The target is an ArsR family transcriptional regulator.

Target sequence: MGEYQLDSVLSAVADPTRRAILDRLRVSDARVTELAREFPISLNSTSKHIKVLERAQLVHRHVRGRDHVLSLRAEALGDAVAWMTQYREFWEQRLAALEAFVLAGDPEAGDPEAGDGRADDAAPPSSPDDAPKGAAR

Starting binder sequence: MSDAEAKELGKEAEEFARNMRKLFEKAEGDPGLYELLAPFVPVYFKALRVIRMYRRYRRRKERRRARSQ

Here is the predicted structure of the unmutated complex.
């Protein structure tokens, strides 16, 4: 439940243009054509951004006559922030459980090279995806 | 938890770490996105460490089984 919803919200707000659209809608509702004129992107690109925000439930579209009027779903944004906090805590707990499972089965109590004399543990552990956010180490 | 549950959790942790890495890479040069992701930095590094621990655990367990036939 929480993982794919968070992916949707994070993907939606990961783009500075989409965040600028949300900030604009915080001030007032807007027609799609108004947003397309206010941002330095094409109408087609504006429409694609709006669809992403709609799928994430951060923006709602109302049809009023021939106009498509967009409004911010501010409550949904607050719910999304709460979801991000719960998702972080969820993974903190799951990783702690996996760590405890590993330590119970291989506590390393006697030998840093408990891999039967191999020196693998003397080197920095390798990552499956090599995740070098790493300068802040 | 069981070995099967730990194996599945390990796969999910790897997917979580991959998704977070992509988001942090996208946040380079985007202070707004980085601010949203900053609370995840500690759990991301914990994921990397625990994944490495779990992989080592599996390799050691598999080597012990192979030796005992």
């Amino acid at each position: 439940m929480g993982e794919y919803q968070l992916d949707s919200v994070l993907s939606a707000v990961a783009d500075p243009t989409r965040r600028a659209i949300l900030d604009r809608l915080r001030v007032s509702d807007a027609r799609v054509t108004e947003l397309a004129r206010e941002f330095p992107i094409s109408l087609n690109s504006t429409s694609k951004h709006i669809k992403v925000l709609e799928r994430a439930q951060l923006v709602h579209r109302h049809v009023r006559g021939r106009d498509h009027v967009l409004s911010l779903r501010a409550e949904a944004l607050g719910d999304a922030v709460a979801w991000m906090t719960q998702y972080r805590e969820f993974w903190e707990q799951r990783l702690a459980a996996l760590e405890a499972f590993v330590l119970a089965g291989d506590p390393e109590a006697g030998d840093p090279e408990a891999g039967d004399g191999r020196a693998d543990d003397a080197a920095p552990p390798s990552s499956p995806d090599d995740a070098p956010k790493g300068a802040a180490r | 938890m069981s070995d099967a549950e730990a194996k599945e959790l390990g796969k999910e942790a790897e997917e979580f770490a991959r998704n977070m890495r992509k988001l942090f890479e996208k946040a380079e040069g985007d202070p707004g996105l980085y601010e949203l992701l900053a609370p995840f930095v500690p759990v991301y590094f914990k994921a990397l460490r625990v994944i490495r621990m779990y992989r080592r655990y599996r390799r050691r367990k598999e080597r012990r089984r192979a030796r005992s036939q």

Every structure and every effect on binding described here comes from computation, not experiment.

## Variant 1

Do the binder mutations F16V, K46W, R55V and R60Y improve the fit to the target?

Result: No, predicted binding worsens sharply. The smaller V16 keeps the target's W91 but loses Y87, and Y60 trades a salt bridge with D106 for simple packing. W46 reaches beyond L95 to the target's E92 and A96, while position 55 makes no steady contact. The binder shifts, and its F40 also loses Y87. Weaker aromatic packing may matter, but no single mutation can be blamed.

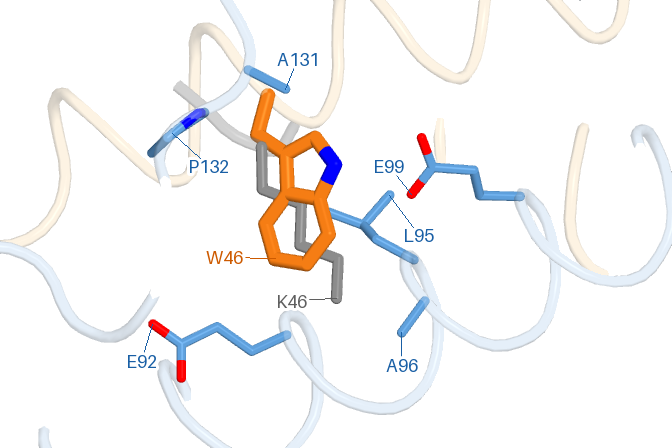
K46W near the target's E92, L95 and A96, with the old side chain gray, the new one orange and target residues blue. Throughout, dashed lines are the polar contacts of just the one model drawn; the description keeps to bonds found in a majority of the models.

## Variant 2

Do R21K, F45I, R55G and Y57L make a better, worse or equivalent binder?

Result: About equivalent, by prediction. L57 loses the target's D106 but still covers F101, V102 and G105, suggesting that leucine can do much of tyrosine's hydrophobic work. K21 and I45 pick up the target's tail, I45 only faintly, and G55 stays unengaged. The starting design remains the template.

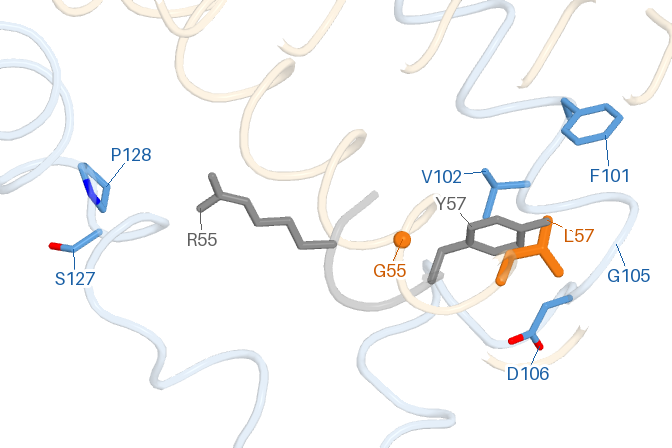
Y57L and R55G, with the target's F101, V102, G105 and D106.

## Variant 3

What impact does L23H have on binding strength?

Result: Predicted strength is essentially unaffected. Leucine packs against the target's L10. Histidine keeps that contact, adds D7 and hydrogen-bonds to E3. A polar ring suits this acidic patch, yet the added contacts bring no clear gain, and the template stays.

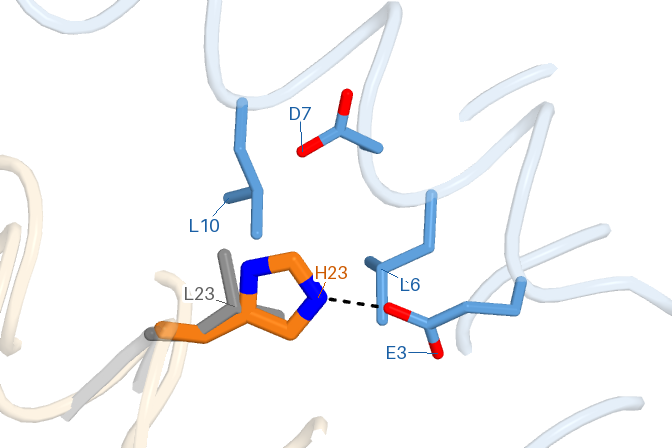
L23H near the target's E3, D7 and L10, with the old binder laid onto the new pose.

## Variant 4

Does L48V loosen the binder's hold on the target?

Result: No, the modelled hold is much the same. L48 has no steady partner and valine only grazes the target's P124, so there is probably little to lose here.

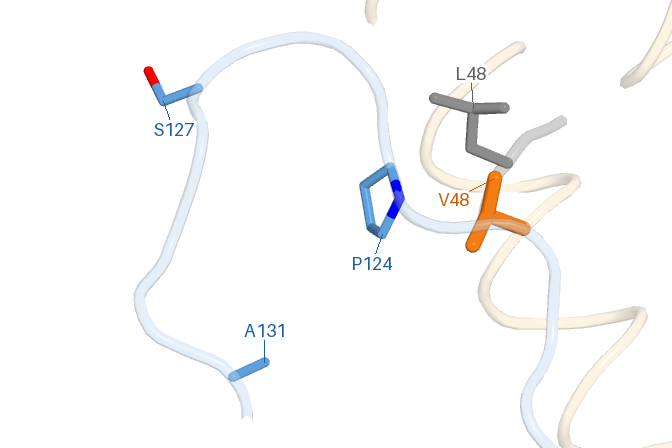
L48V with the target's P124, S127 and A131.

## Variant 5

How do E12S, F24P, V43F and Y57V look for binding?

Result: Poor. Predicted binding deteriorates greatly, and the model finds no trustworthy placement for the binder, so the new contacts are unknown. In the template, E12 forms a salt bridge with the target's R94, V43 sits against W91 and E92, and Y57 covers F101 and V102. All are altered, and proline may also disrupt the binder's first helix.

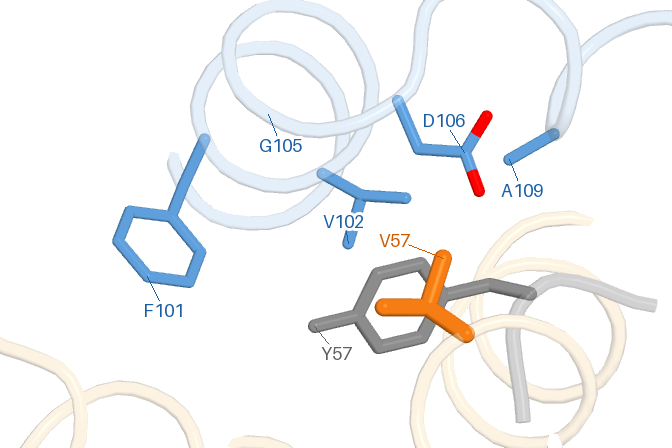
Y57V with the target's F101, V102, G105 and D106.

## Variant 6

Is the version with N19F, L33F, L36I and V43T a better binder than the template?

Result: Yes, it is predicted to be better. T43 is about the size of valine but carries a hydroxyl, which hydrogen-bonds to the target's E92. The binder's K46 gains a salt bridge to that same glutamate. The larger F33 extends from the target's A14 to V13, I36 keeps V13, and F19 brushes D7 and Y87.

Polar pairing and fuller hydrophobic cover could both contribute, although some packing on the target's W91 is lost. All four mutations enter the new template.

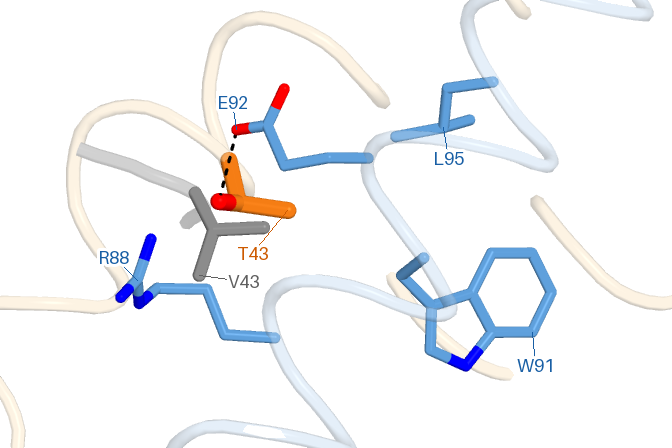
V43T among the target's R88, W91, E92 and L95.

## Variant 7

Does L23H improve the fit when made on this new template?

Result: Yes, predicted binding improves. Histidine again preserves leucine's packing on the target's L10, but now hydrogen-bonds to D7, where variant 3 used E3. The binder's K22 gains a salt bridge with D7, and its F19 settles against L10. The same mutation was neutral before, so its value seems to depend on its surroundings. H23 joins the template.

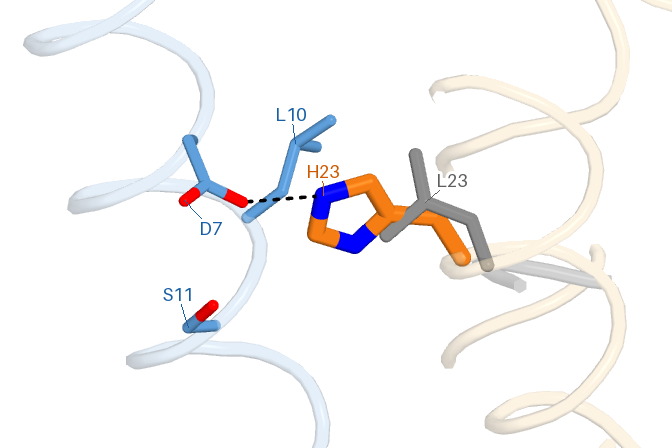
L23H beside the target's D7, L10 and S11.

## Variant 8

Are F19W, A27G, F40N and A47S better, worse or equivalent for binding?

Result: Far worse, in the prediction. F40 lies across the target's M84, Y87 and R88, whereas the small, polar N40 retains only M84. That is a plausible cause, though untested alone. W19 keeps much of phenylalanine's packing and hydrogen-bonds to the target's D7, and S47 still meets L95. Position 27 has no steady partner, but the binder's neighboring K26 loses the target's A14.

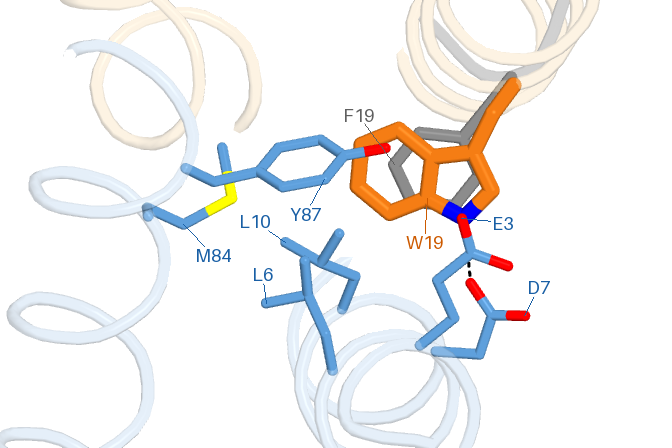
F19W with the target's L6, D7, L10 and Y87.

## Variant 9

How do F16Q, F45M, R55Y and R56N affect binding strength?

Result: Computed strength hardly changes. Unlike valine in variant 1, Q16 stays against both Y87 and W91 of the target, and it hydrogen-bonds to Y87. M45 and Y55 touch the target's tail. N56 gives up all of arginine's contacts, including backbone hydrogen bonds to the target's A109 and D111, so these are either dispensable or compensated for. The template is unchanged.

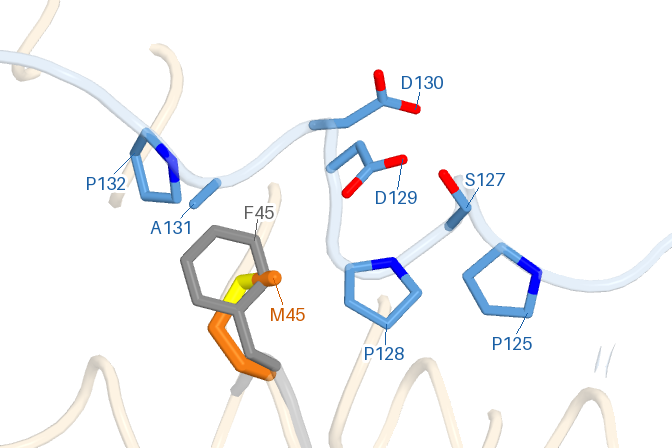
F45M near the target's A131 and P132.

## Variant 10

Does Y34F weaken the binder's grip?

Result: No, the predicted grip is about the same. Without its hydroxyl, the ring goes from skimming the target's P132 to packing against it. That tail is probably flexible and may offer little reward for closer contact.

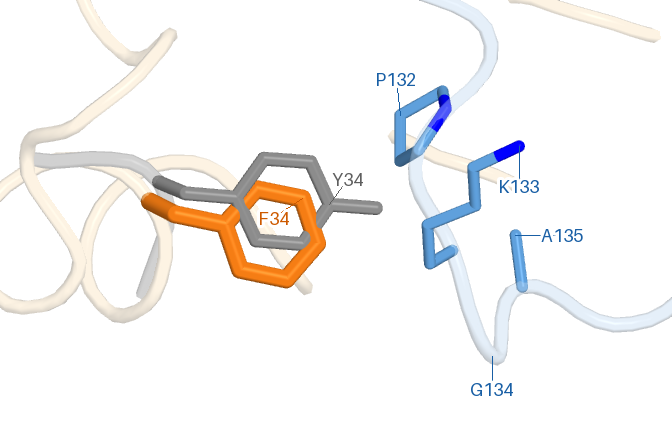
Y34F beside the target's P132 and K133.

## Variant 11

What is the outlook for binding with F16L, G32K, F40W and A47V?

Result: Unfavorable, as predicted binding declines. L16 keeps the target's W91 but loses Y87, just as valine did. The bulkier W40 retains Y87 and R88 while exchanging M84 for L6. V47 still meets the target's L95, and position 32 stays at the fringe of R19. Altered packing around Y87 may be responsible, though the binder's K26 also loses A14 and its V50 loses E99.

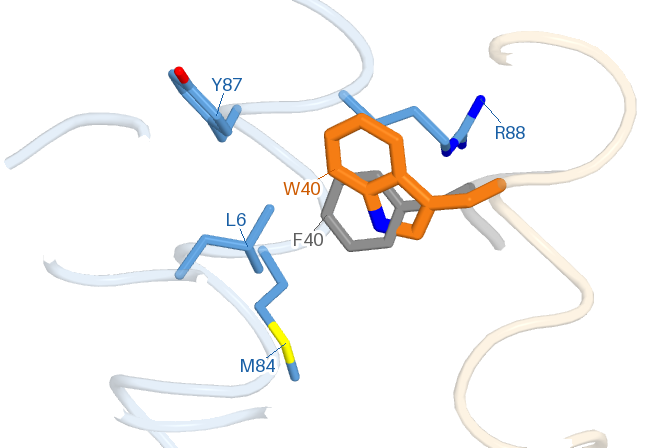
F40W among the target's L6, M84, Y87 and R88.

## Variant 12

Does G10L give a better binder than the template?

Result: No, the two are predicted to be on par. Leucine packs against the target's L98, which glycine scarcely reaches. However, the binder's V50 loses the target's L95, possibly offsetting the added hydrophobic contact. Glycine stays.

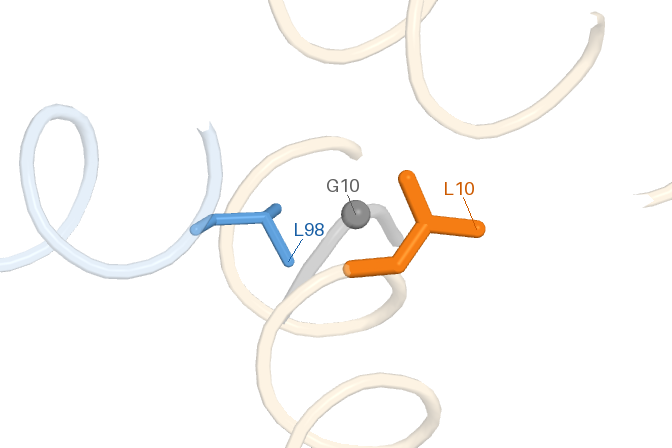
G10L next to the target's L98.

## Variant 13

Do D3E, H23Y, F40M and F45L improve complementarity with the target?

Result: No, predicted binding is about level. Y23 keeps histidine's packing on the target's D7 and L10 and hydrogen-bonds to D7 and S11, while the binder's K26 loses its own bond to S11. M40 loses the target's M84 but, unlike asparagine, holds Y87 and R88. The binder's E3 reaches F101, and L45 leaves A131. These look like workable substitutes, but none is carried forward.

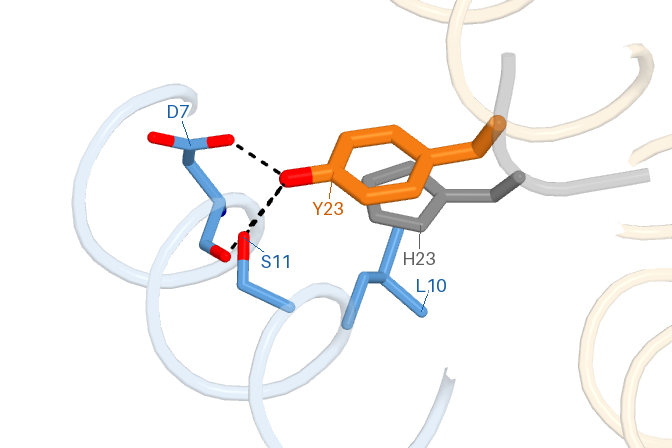
H23Y with the target's D7, L10 and S11.

## Variant 14

Is M1Q better, worse or equivalent?

Result: Roughly equivalent in predicted binding. Methionine rests on the target's A97 and F101, while polar glutamine only grazes F101. Packing at this tip of the binder appears to count for little.

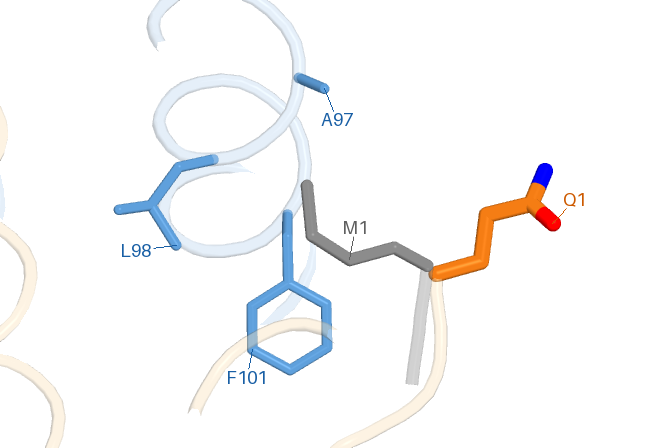
M1Q near the target's A97, L98 and F101.

## Variant 15

What do A27H, E28W, L48I and R56Y do to binding strength?

Result: Predicted strength falls steeply. Y56 still packs on the target's loop but loses arginine's backbone hydrogen bonds. Variant 9 tolerated that loss, so it is an unlikely explanation by itself. W28 leaves the target's K133, and I48 meets A122. H27 moves onto the target's A14 as the binder's K26 loses both A14 and S11, hinting at crowding, although the cause is not isolated.

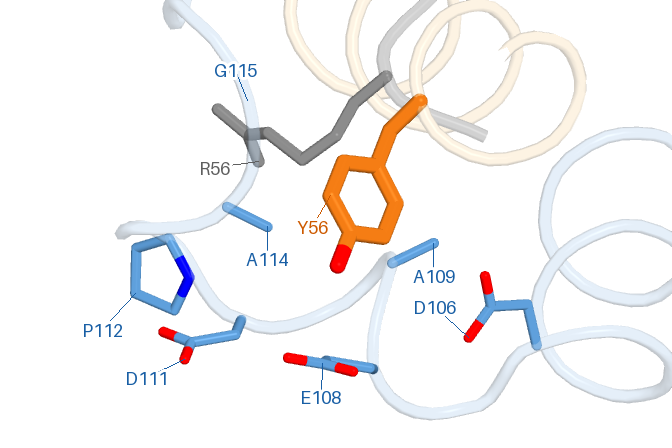
R56Y with the target's E108, A109, D111, A114 and G115.

## Variant 16

Does D30W reduce how well the binder holds the target?

Result: Yes, the predicted hold is greatly reduced. D30, in the loop between the binder's helices, forms a salt bridge with the target's R19. Tryptophan cannot pair with that charge and finds no steady contact. The binder's K26 also loses A14 and its F19 loses L10, suggesting that the aspartate helps seat this end of the binder.

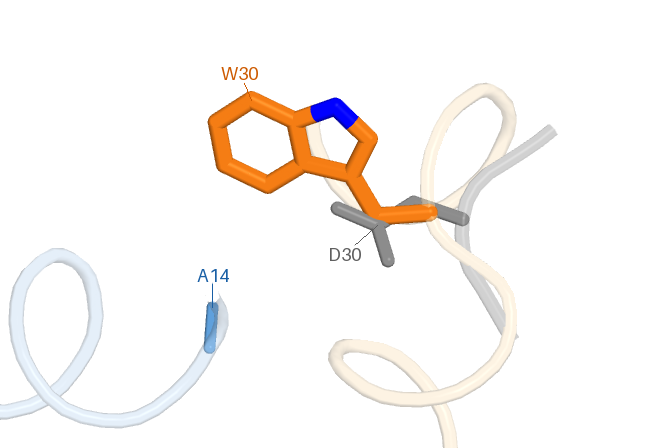
D30W with the target's A14, the old binder laid onto the new pose.

## What this target wants

The best design is variant 7, carrying N19F, L23H, L33F, L36I and V43T. It is predicted to bind far better than the starting design, with a confidently modelled interface.

Final sequence: MSDAEAKELGKEAEEFARFMRKHFEKAEGDPGFYEILAPFVPTYFKALRVIRMYRRYRRRKERRRARSQ

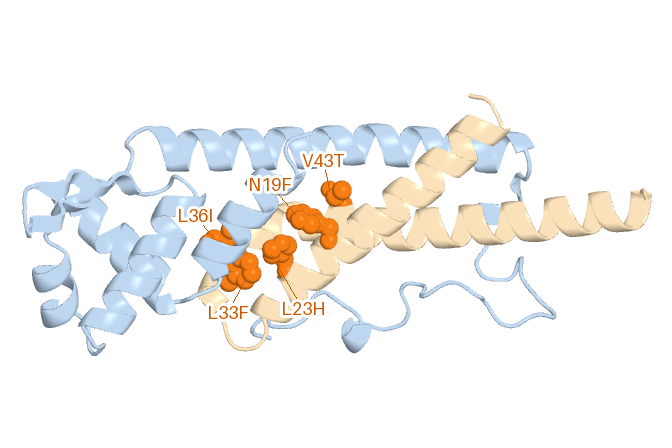
The final complex, with the target pale blue, the binder pale orange and side chains that differ from the start as orange spheres.

The predictions favor hydrophobic cover on two target surfaces. The binder's F19, F33 and I36 cover the patch around L10, V13 and A14. Its L9, F16, F40, V50, Y54 and Y57 line the helix from M84 to V102. Position 16 seems to need a side chain that reaches Y87, as phenylalanine and glutamine do, while position 40 appears to suit phenylalanine or methionine.

Around that packing, they favor matched polar groups: aspartate at binder position 30 for the target's R19, a hydrogen-bonding ring at 23 for D7, and T43 with K46 for E92. Only the first two were tested alone, and histidine helped only in the improved template.

They disfavor tryptophan in place of D30 and, less certainly, valine or leucine at 16 and asparagine or tryptophan at 40. Crowding near the binder's K26 also looks risky, since every variant that loses its contact with the target's A14 is predicted to bind worse. Extra contacts with the target's tail bring no evident gain.